Interviewer: The binder covers a patch of loops and short helices on a thioredoxin domain-containing protein from Cercospora. The target sequence, possibly one domain of that protein, is: MAVELENKKQYDELIASTPTVIVFAHANYTANSRTFKSHFNSVAEEKSADGKVAFAWYDAFDADDVNAELVVRTFPAYFVFQDGKRTKSVLSSLANPKQLDADVAELVG

The starting antibody Fv, with heavy (HC) and light (LC) chains each numbered sequentially, is: VH: EVQLVQSGAEVKKPGSSVKVSCKASGYTFTDYIMNWVRQAPGQGLEWMGEIFPKKNRTFYAQKFQGRVTITADKSTSTAYMELSSLRSEDTAVYYCARVELDENDLQYMAYWGQGTTVTVSS VL: DIQMTQSPSSLSASVGDRVTITCRISENAGNNLAWYQQKPGKAPKLLIYAASNLEDGVPSRFSGSGSGTDFTLTISSLQPEDFATYYCQHDSASTVTFGQGTKLEIK

This is the structural model for those sequences.
């Protein structure tokens, strides 16, 4: 149940209206970003029903305005927002399936 | 075999611009990010920016934002770095380097051009 | 602002010595660190990527270790061709940063 953000308006609205959000920056040209996207979507399907964390992603080469806000040049990357504030940035080699699982468990638990 | 061949040495006056070329061969030029890195005499390495030719996507180091322009010509497999408003501290060897991705998409540079010396003097 | 500090800035050593060079990064880099060797007048040469992976064609006397903020390049038995300057490099989501370099000279 991950939401694709197509533009900055959708990004701003989600961050403002949702207590806890994870936003994943995707670029299709890297294998790890494609693999992470599959895992991210699986976690979103499993954990969205708890109602505690919303899951969103964007294509950094399509949603230019979102990526200009987050300024991501290496992929994958994800960010945690709580009450409209970015509380965590997980970048480069640290943005992997195990790290996502740990962060989600902390946020849900 | 991967080769990156850069343009020849340049001598420039302060306030002018320089454009260095990097011609790539032995691989699919548009599939790899190209970095530009410089080294002042007796100093360390300094990243200037990058281009992904397939998407024409650039990123510049904050220090060079507004003075550097990185471009690519897909038809000639050539990357360019242009630095404007030159000052004496821009005297350096300028390198292009192809970005490699490991299995976890960590970036590193295994292939470098031979370097282009740019001297800025009055 | 990512800061990378190599230690030492320079050292003198003899052929056959074991040498260690360290790189400290101001953020958690995981294993996202590479090591380069550079000889005067030449482009840098990749030695190690992803903290510990030896690049093809690099002698096995070179090794890398560490994760997070502290990384080490080790040369187990110096050879004459190893006298050079060594750089660490980190690739973050916002920038690419090099350490200031470590110059290794003949004692």
């Amino acid at each position: 149940m991950a939401v694709e953000l197509e533009n900055k308006k959708q990004y701003d609205e989600l961050i403002a209206s949702t207590p806890t959000v994870i936003v994943f920056a995707h670029a299709n040209y890297t294998a790890n970003s494609r693999t992470f996207k599959s895992h991210f979507n699986s976690v979103a399907e499993e954990k969205s029903a708890d109602g505690k964390v919303a899951f969103a992603w964007y294509d950094a080469f399509d949603a230019d305005d979102v990526n200009a806000e987050l300024v991501v040049r290496t992929f994958p990357a994800y960010f945690v927002f709580q009450d409209g504030k970015r509380t965590k940035s997980v970048l480069s080699s640290l943005a992997n399936p195990k790290q996502l699982d740990a962060d989600v468990a902390e946020l849900v638990g | 075999e991967v080769q990156l061949v850069q343009s020849g040495a340049e001598v420039k006056k302060p306030g002018s611009s320089v454009k260095v070329s990097c011609k790539a061969s032995g691989y699919t030029f548009t599939d790899y990010i190209m970095n530009w890195v410089r080294q002042a005499p007796g100093q360390g390495l300094e990243w200037m920016g990058e281009i992904f030719p397939k998407k024409n996507r650039t990123f510049y180091a904050q220090k060079f934002q507004g003075r550097v322009t990185i471009t690519a010509d897909k038809s000639t497999s050539t990357a360019y770095m242009e630095l404007s408003s030159l000052r004496s501290e821009d005297t350096a060897v300028y390198y292009c380097a192809r970005v490699e991705l490991d299995e976890n998409d960590l970036q590193y540079m295994a292939y470098w051009g031979q370097g282009t010396t740019v001297t800025v003097s009055s | 602002d990512i800061q990378m500090t190599q230690s030492p800035s320079s050292l003198s050593a003899s052929v056959g010595d074991r040498v260690t060079i360290t790189c400290r990064i101001s953020e958690n880099a995981g294993n996202n660190l590479a090591w380069y060797q550079q000889k005067p007048g030449k482009a840098p040469k990749l030695l190690i990527y992803a903290a510990s992976n030896l690049e093809d064609g690099v002698p096995s006397r070179f090794s890398g270790s560490g994760s997070g903020t502290d990384f080490t390049l080790t040369i187990s038995s110096l050879q004459p061709e190893d006298f050079a300057t060594y750089y660490c490099q980190h690739d973050s989501a916002s920038t690419v940063t090099f350490g200031q370099g470590t110059k290794l000279e003949i004692k």

What does that surface offer?

Designer: Aromatic Y29 and F61, charged D64 and R73, and a loop from L91 to L94. Structures and outcomes here are computed, so each replacement's effect is inferred rather than measured. Each mutant is compared with the baseline, the best design so far.

Interviewer: LC D91, in CDR-L3, forms a salt bridge with target R73. What does D91T do?

Designer: The modelled interaction gets weaker, and no reliable pose emerges. Short, branched threonine may be unable to reach the arginine.

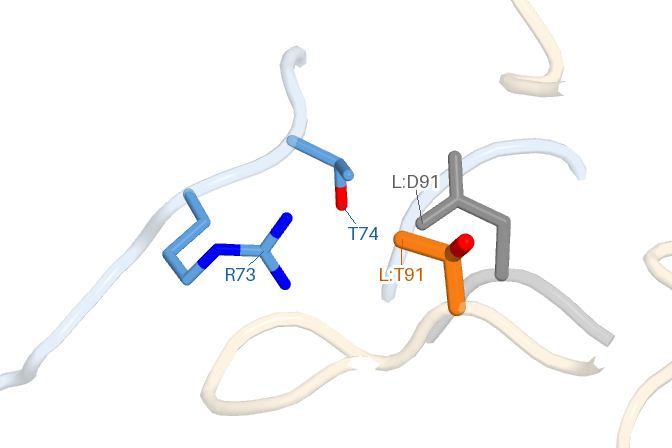
LC D91T near target R73 and T74, with the old side chain gray, the new one orange and target residues blue. Each close-up shows one of several predicted models, with close polar atoms joined by dashes; the text counts only contacts that most of the models share.

Interviewer: LC S92 hydrogen-bonds to target R73 through its backbone, and LC S94 grazes that arginine. What about S92K with S94T?

Designer: The pair is disfavored by the calculation. Its pose is uncertain, though lysine could repel R73.

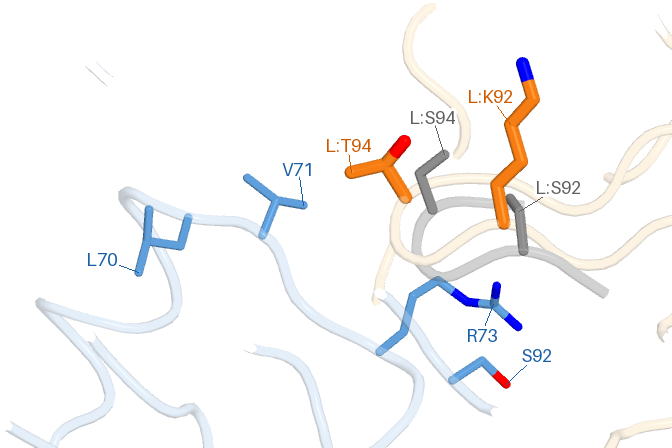
LC S92K and S94T beside target V71 and R73.

Interviewer: HC L106, in CDR-H3, rests on target S93, while LC G30, in CDR-L1, brushes target S93 and L94. How do L106I and G30Y fare?

Designer: Together they are predicted to impair binding. Either altered branching or added bulk might disturb the fit, but there is no dependable pose to tell.

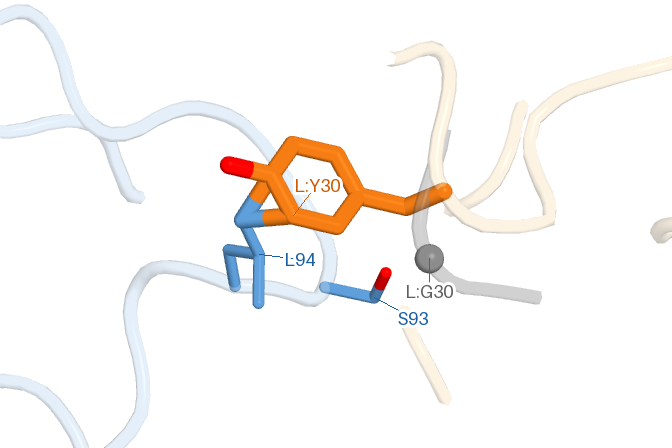
LC G30Y near target S93 and L94.

Interviewer: Back to LC S94 and its faint contact with target R73. What about S94G alone?

Designer: The predicted effect is negative, with the binder's placement unclear. Glycine may make CDR-L3 too flexible.

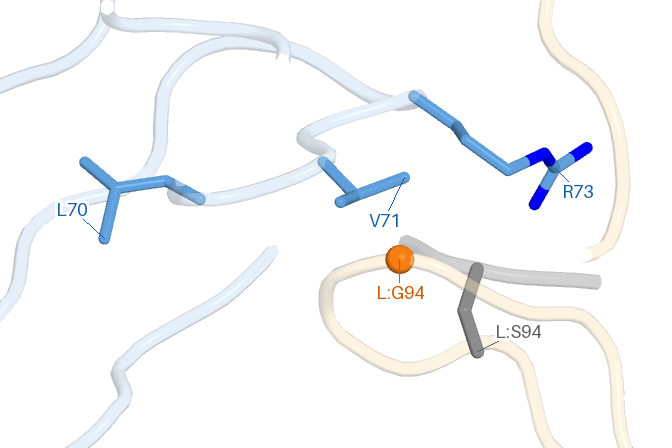
LC S94G near target L70, V71 and R73.

Interviewer: HC K55, in CDR-H2, lies against target F61. What happens with K55Y?

Designer: The modelled interaction gets much stronger, making this the baseline. Tyrosine also meets F61, and its ring probably offers a broader, firmer surface than lysine's flexible chain.

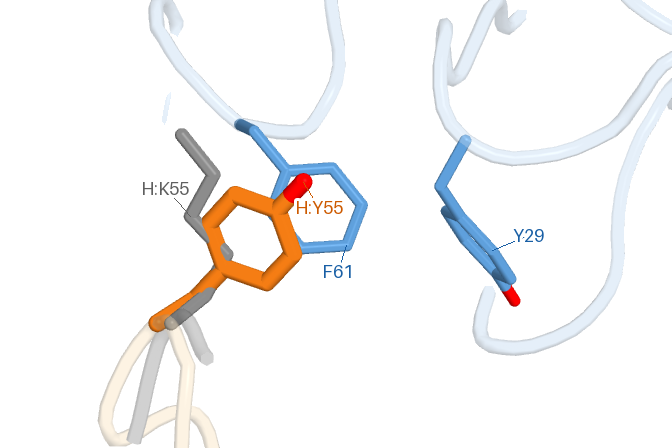
HC K55Y with target Y29 and F61.

Interviewer: HC F52 contacts target Y29 and F61, and HC Y55 shares F61. What about F52G with Y55W?

Designer: That mutant is expected to be a much weaker binder and has no trustworthy pose. Deleting a ring that touches both aromatics is a plausible cause, although tryptophan may contribute.

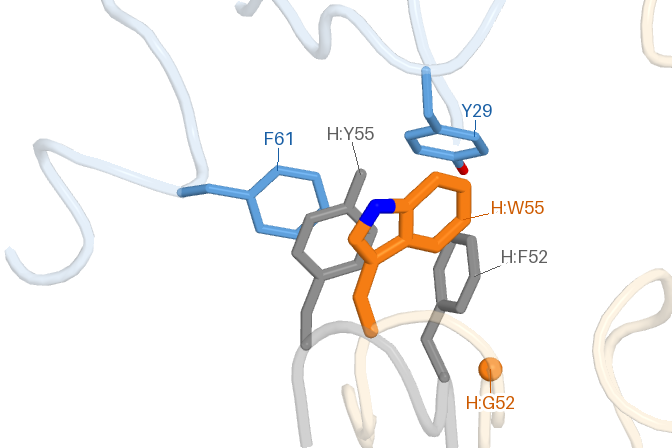
HC F52G and Y55W with target Y29 and F61.

Interviewer: HC R57 bonds to the target's A60 backbone, leans on F61 and pairs with D64. LC N32 skims target S92 and S93. What do R57M and N32D give?

Designer: Predicted binding is essentially unchanged, so the baseline stays. Methionine keeps only F61, LC D32 finds no steady partner, and HC D105 loses its hydrogen bond to target T30. The contacts don't explain why those losses cost so little.

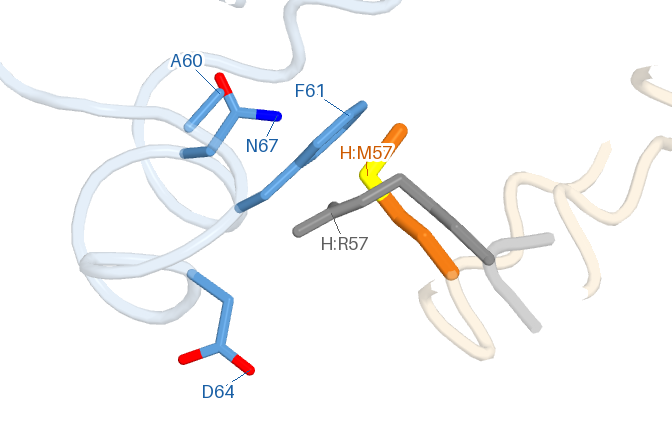
HC R57M near target A60, F61 and D64.

Interviewer: LC D91 still pairs with target R73, and LC S94 lightly touches target V71 and R73. What about D91N with S94P?

Designer: The calculation favors them, and both carry forward. Asparagine hydrogen-bonds to R73 and proline settles against V71, though HC Q107 loses its bond to R73. Proline may stiffen the loop while asparagine preserves aspartate's shape. The credit can't be divided, but this salt bridge appears dispensable in the combination.

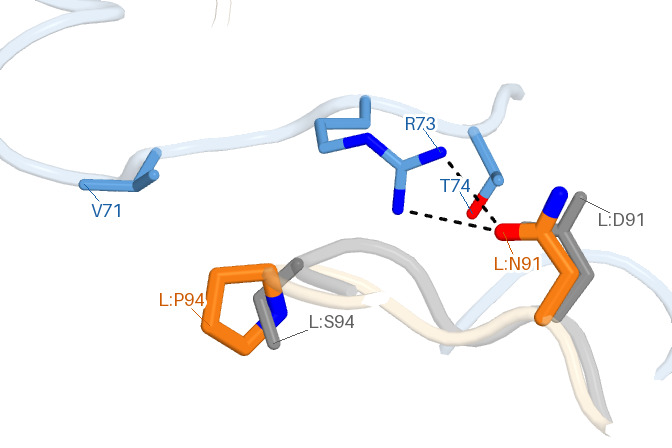
LC D91N and S94P with target V71, R73 and T74.

Interviewer: F52Y adds a hydroxyl to the HC ring touching target Y29 and F61. What follows?

Designer: The modelled interaction gets weaker. Tyrosine keeps Y29 but loses F61, and HC L101 leaves Y29, although HC Q107 regains its bond to target R73. The hydroxyl probably unsettles a snug nonpolar cluster.

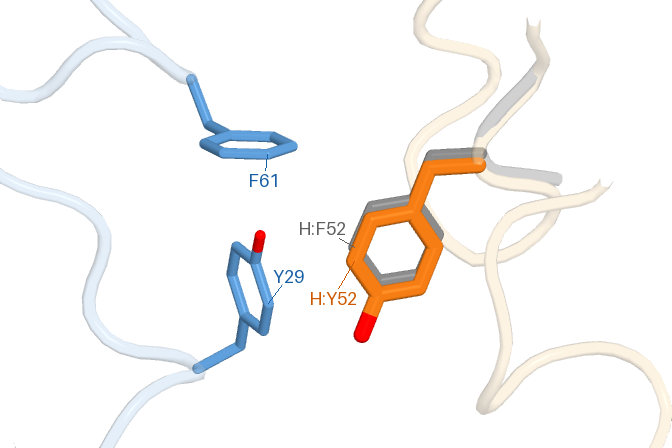
HC F52Y with target Y29 and F61.

Interviewer: LC N32 now lacks a steady contact, and LC T95 bonds to target R73 through its backbone. What about N32D with T95L?

Designer: This pair is predicted to improve binding and joins the baseline. Leucine retains the backbone bond. Aspartate sits against target S92 and hydrogen-bonds to it, while LC N31 gains bonds to target S93. CDR-L1 seems better anchored, though either replacement could be responsible.

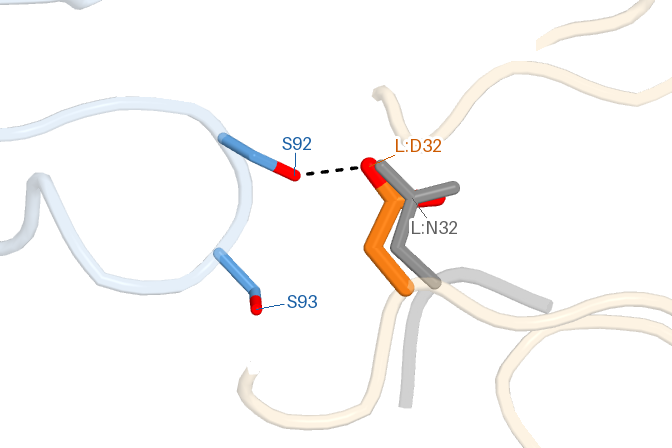
LC N32D with target S92 and S93.

Interviewer: HC F59, in CDR-H2, covers target V71 and R73, and LC G30 only grazes target S93 and L94. How do F59L and G30S do?

Designer: Their predicted effect is negative. Serine fits against S93 and L94, and HC Q107 reaches target T74, but leucine loses V71. HC R57 also releases target A60 and D64, and HC D105 loses the target's A31 backbone. The missing ring may let the HC shift, though serine's role isn't isolated.

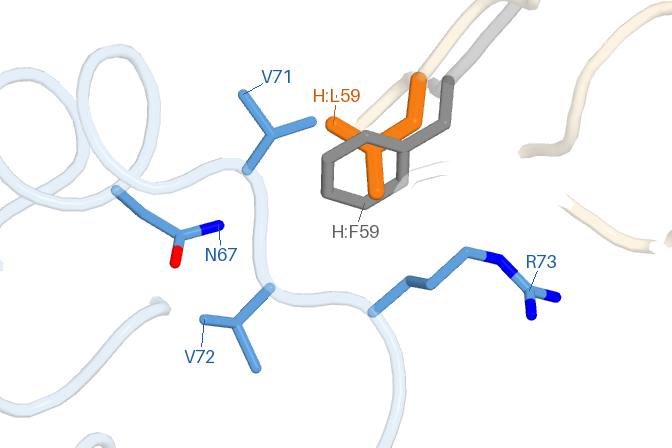
HC F59L near target V71, V72 and R73.

Interviewer: In this baseline, LC N91 makes only glancing contact with target R73, T74 and S92. What about N91F?

Designer: It is strongly disfavored by the calculation. The ring hardly engages R73 or T74, LC A29 loses its backbone bond to target S93, and LC D32 no longer rests on target S92. Its bulk probably displaces CDR-L1.

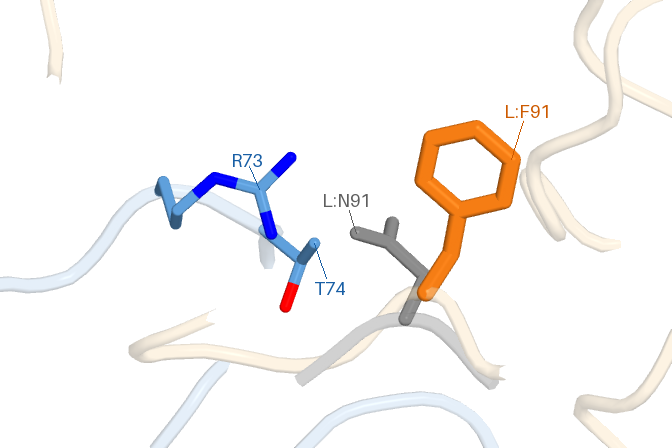
LC N91F near target R73 and T74.

Interviewer: HC R57 holds target A60, F61 and D64, and the LC L95 backbone bonds to target R73. What about R57M with L95T?

Designer: The mutant is expected to be a weaker binder. Threonine keeps the backbone bond, while methionine retains only F61. The lost polar contacts could matter, but R57M was neutral in its earlier pairing, so removing leucine may count too.

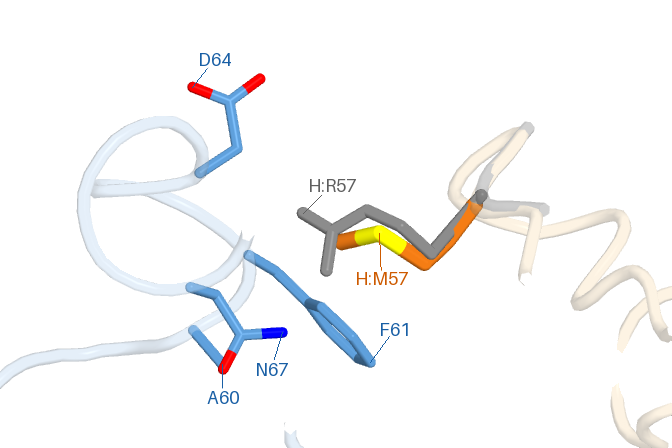
HC R57M beside target A60, F61, D64 and N67.

Interviewer: LC N28 touches target L94, and LC A93 touches target L91. What do N28Y and A93V bring?

Designer: They are predicted to impair binding severely. Both contacts survive and valine adds target V71, but LC A29, N31 and D32 lose hydrogen bonds to target S93 and S92. Extra bulk at either position may push CDR-L1 out of place.

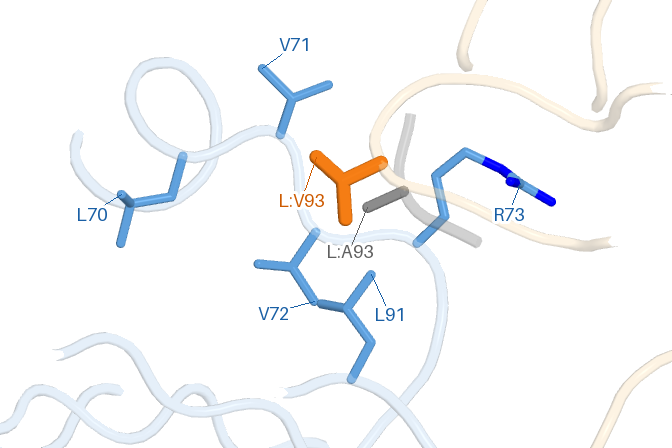
LC A93V near target V71, R73 and L91.

Interviewer: HC Y55 lies against target F61. What happens with Y55K?

Designer: The modelled interaction gets much weaker. Lysine still reaches F61, while HC D105 loses its bond to the target's A31 backbone. The ring's apparent advantage thus persists amid the other replacements.

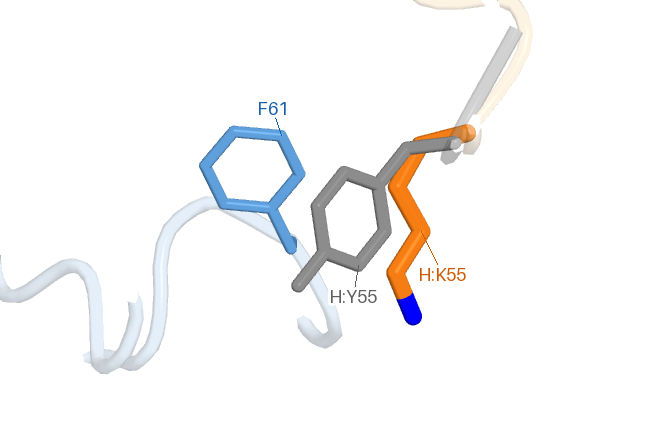
HC Y55K with target F61.

Interviewer: Which design comes out best overall?

Designer: The one carrying HC K55Y and LC N32D, D91N, S94P and T95L. It has a confidently modelled interface and is expected to be a much stronger binder than the start. Its sequence is: VH: EVQLVQSGAEVKKPGSSVKVSCKASGYTFTDYIMNWVRQAPGQGLEWMGEIFPKYNRTFYAQKFQGRVTITADKSTSTAYMELSSLRSEDTAVYYCARVELDENDLQYMAYWGQGTTVTVSS VL: DIQMTQSPSSLSASVGDRVTITCRISENAGNDLAWYQQKPGKAPKLLIYAASNLEDGVPSRFSGSGSGTDFTLTISSLQPEDFATYYCQHNSAPLVTFGQGTKLEIK

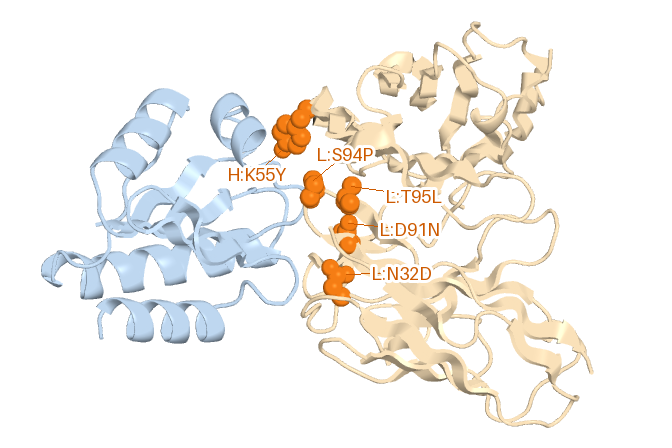
The final complex, with the target pale blue, the binder pale orange and side chains differing from the start as orange spheres.

Interviewer: So what does this target want?

Designer: The predictions favor aromatic packing around target Y29 and F61, with phenylalanine at HC 52 and, most clearly, tyrosine at HC 55. Target R73 is held by HC W47, E50 and F59 and the CDR-L3 backbone. HC R57 pairs with target D64, though its importance is uncertain, and HC D105 bonds to target T30 through N32.

On the LC, they favor asparagine at 91 together with proline at 94, which meets target V71. They also favor aspartate at 32 together with leucine at 95, with CDR-L1 hydrogen-bonded to target S92 and S93.

They argue against lysine at HC 55, a hydroxyl on the HC 52 ring, threonine or phenylalanine at LC 91, glycine at LC 94, and enlarging LC 28 and 93 together. An added nonpolar contact seems a poor trade when neighboring hydrogen bonds are lost.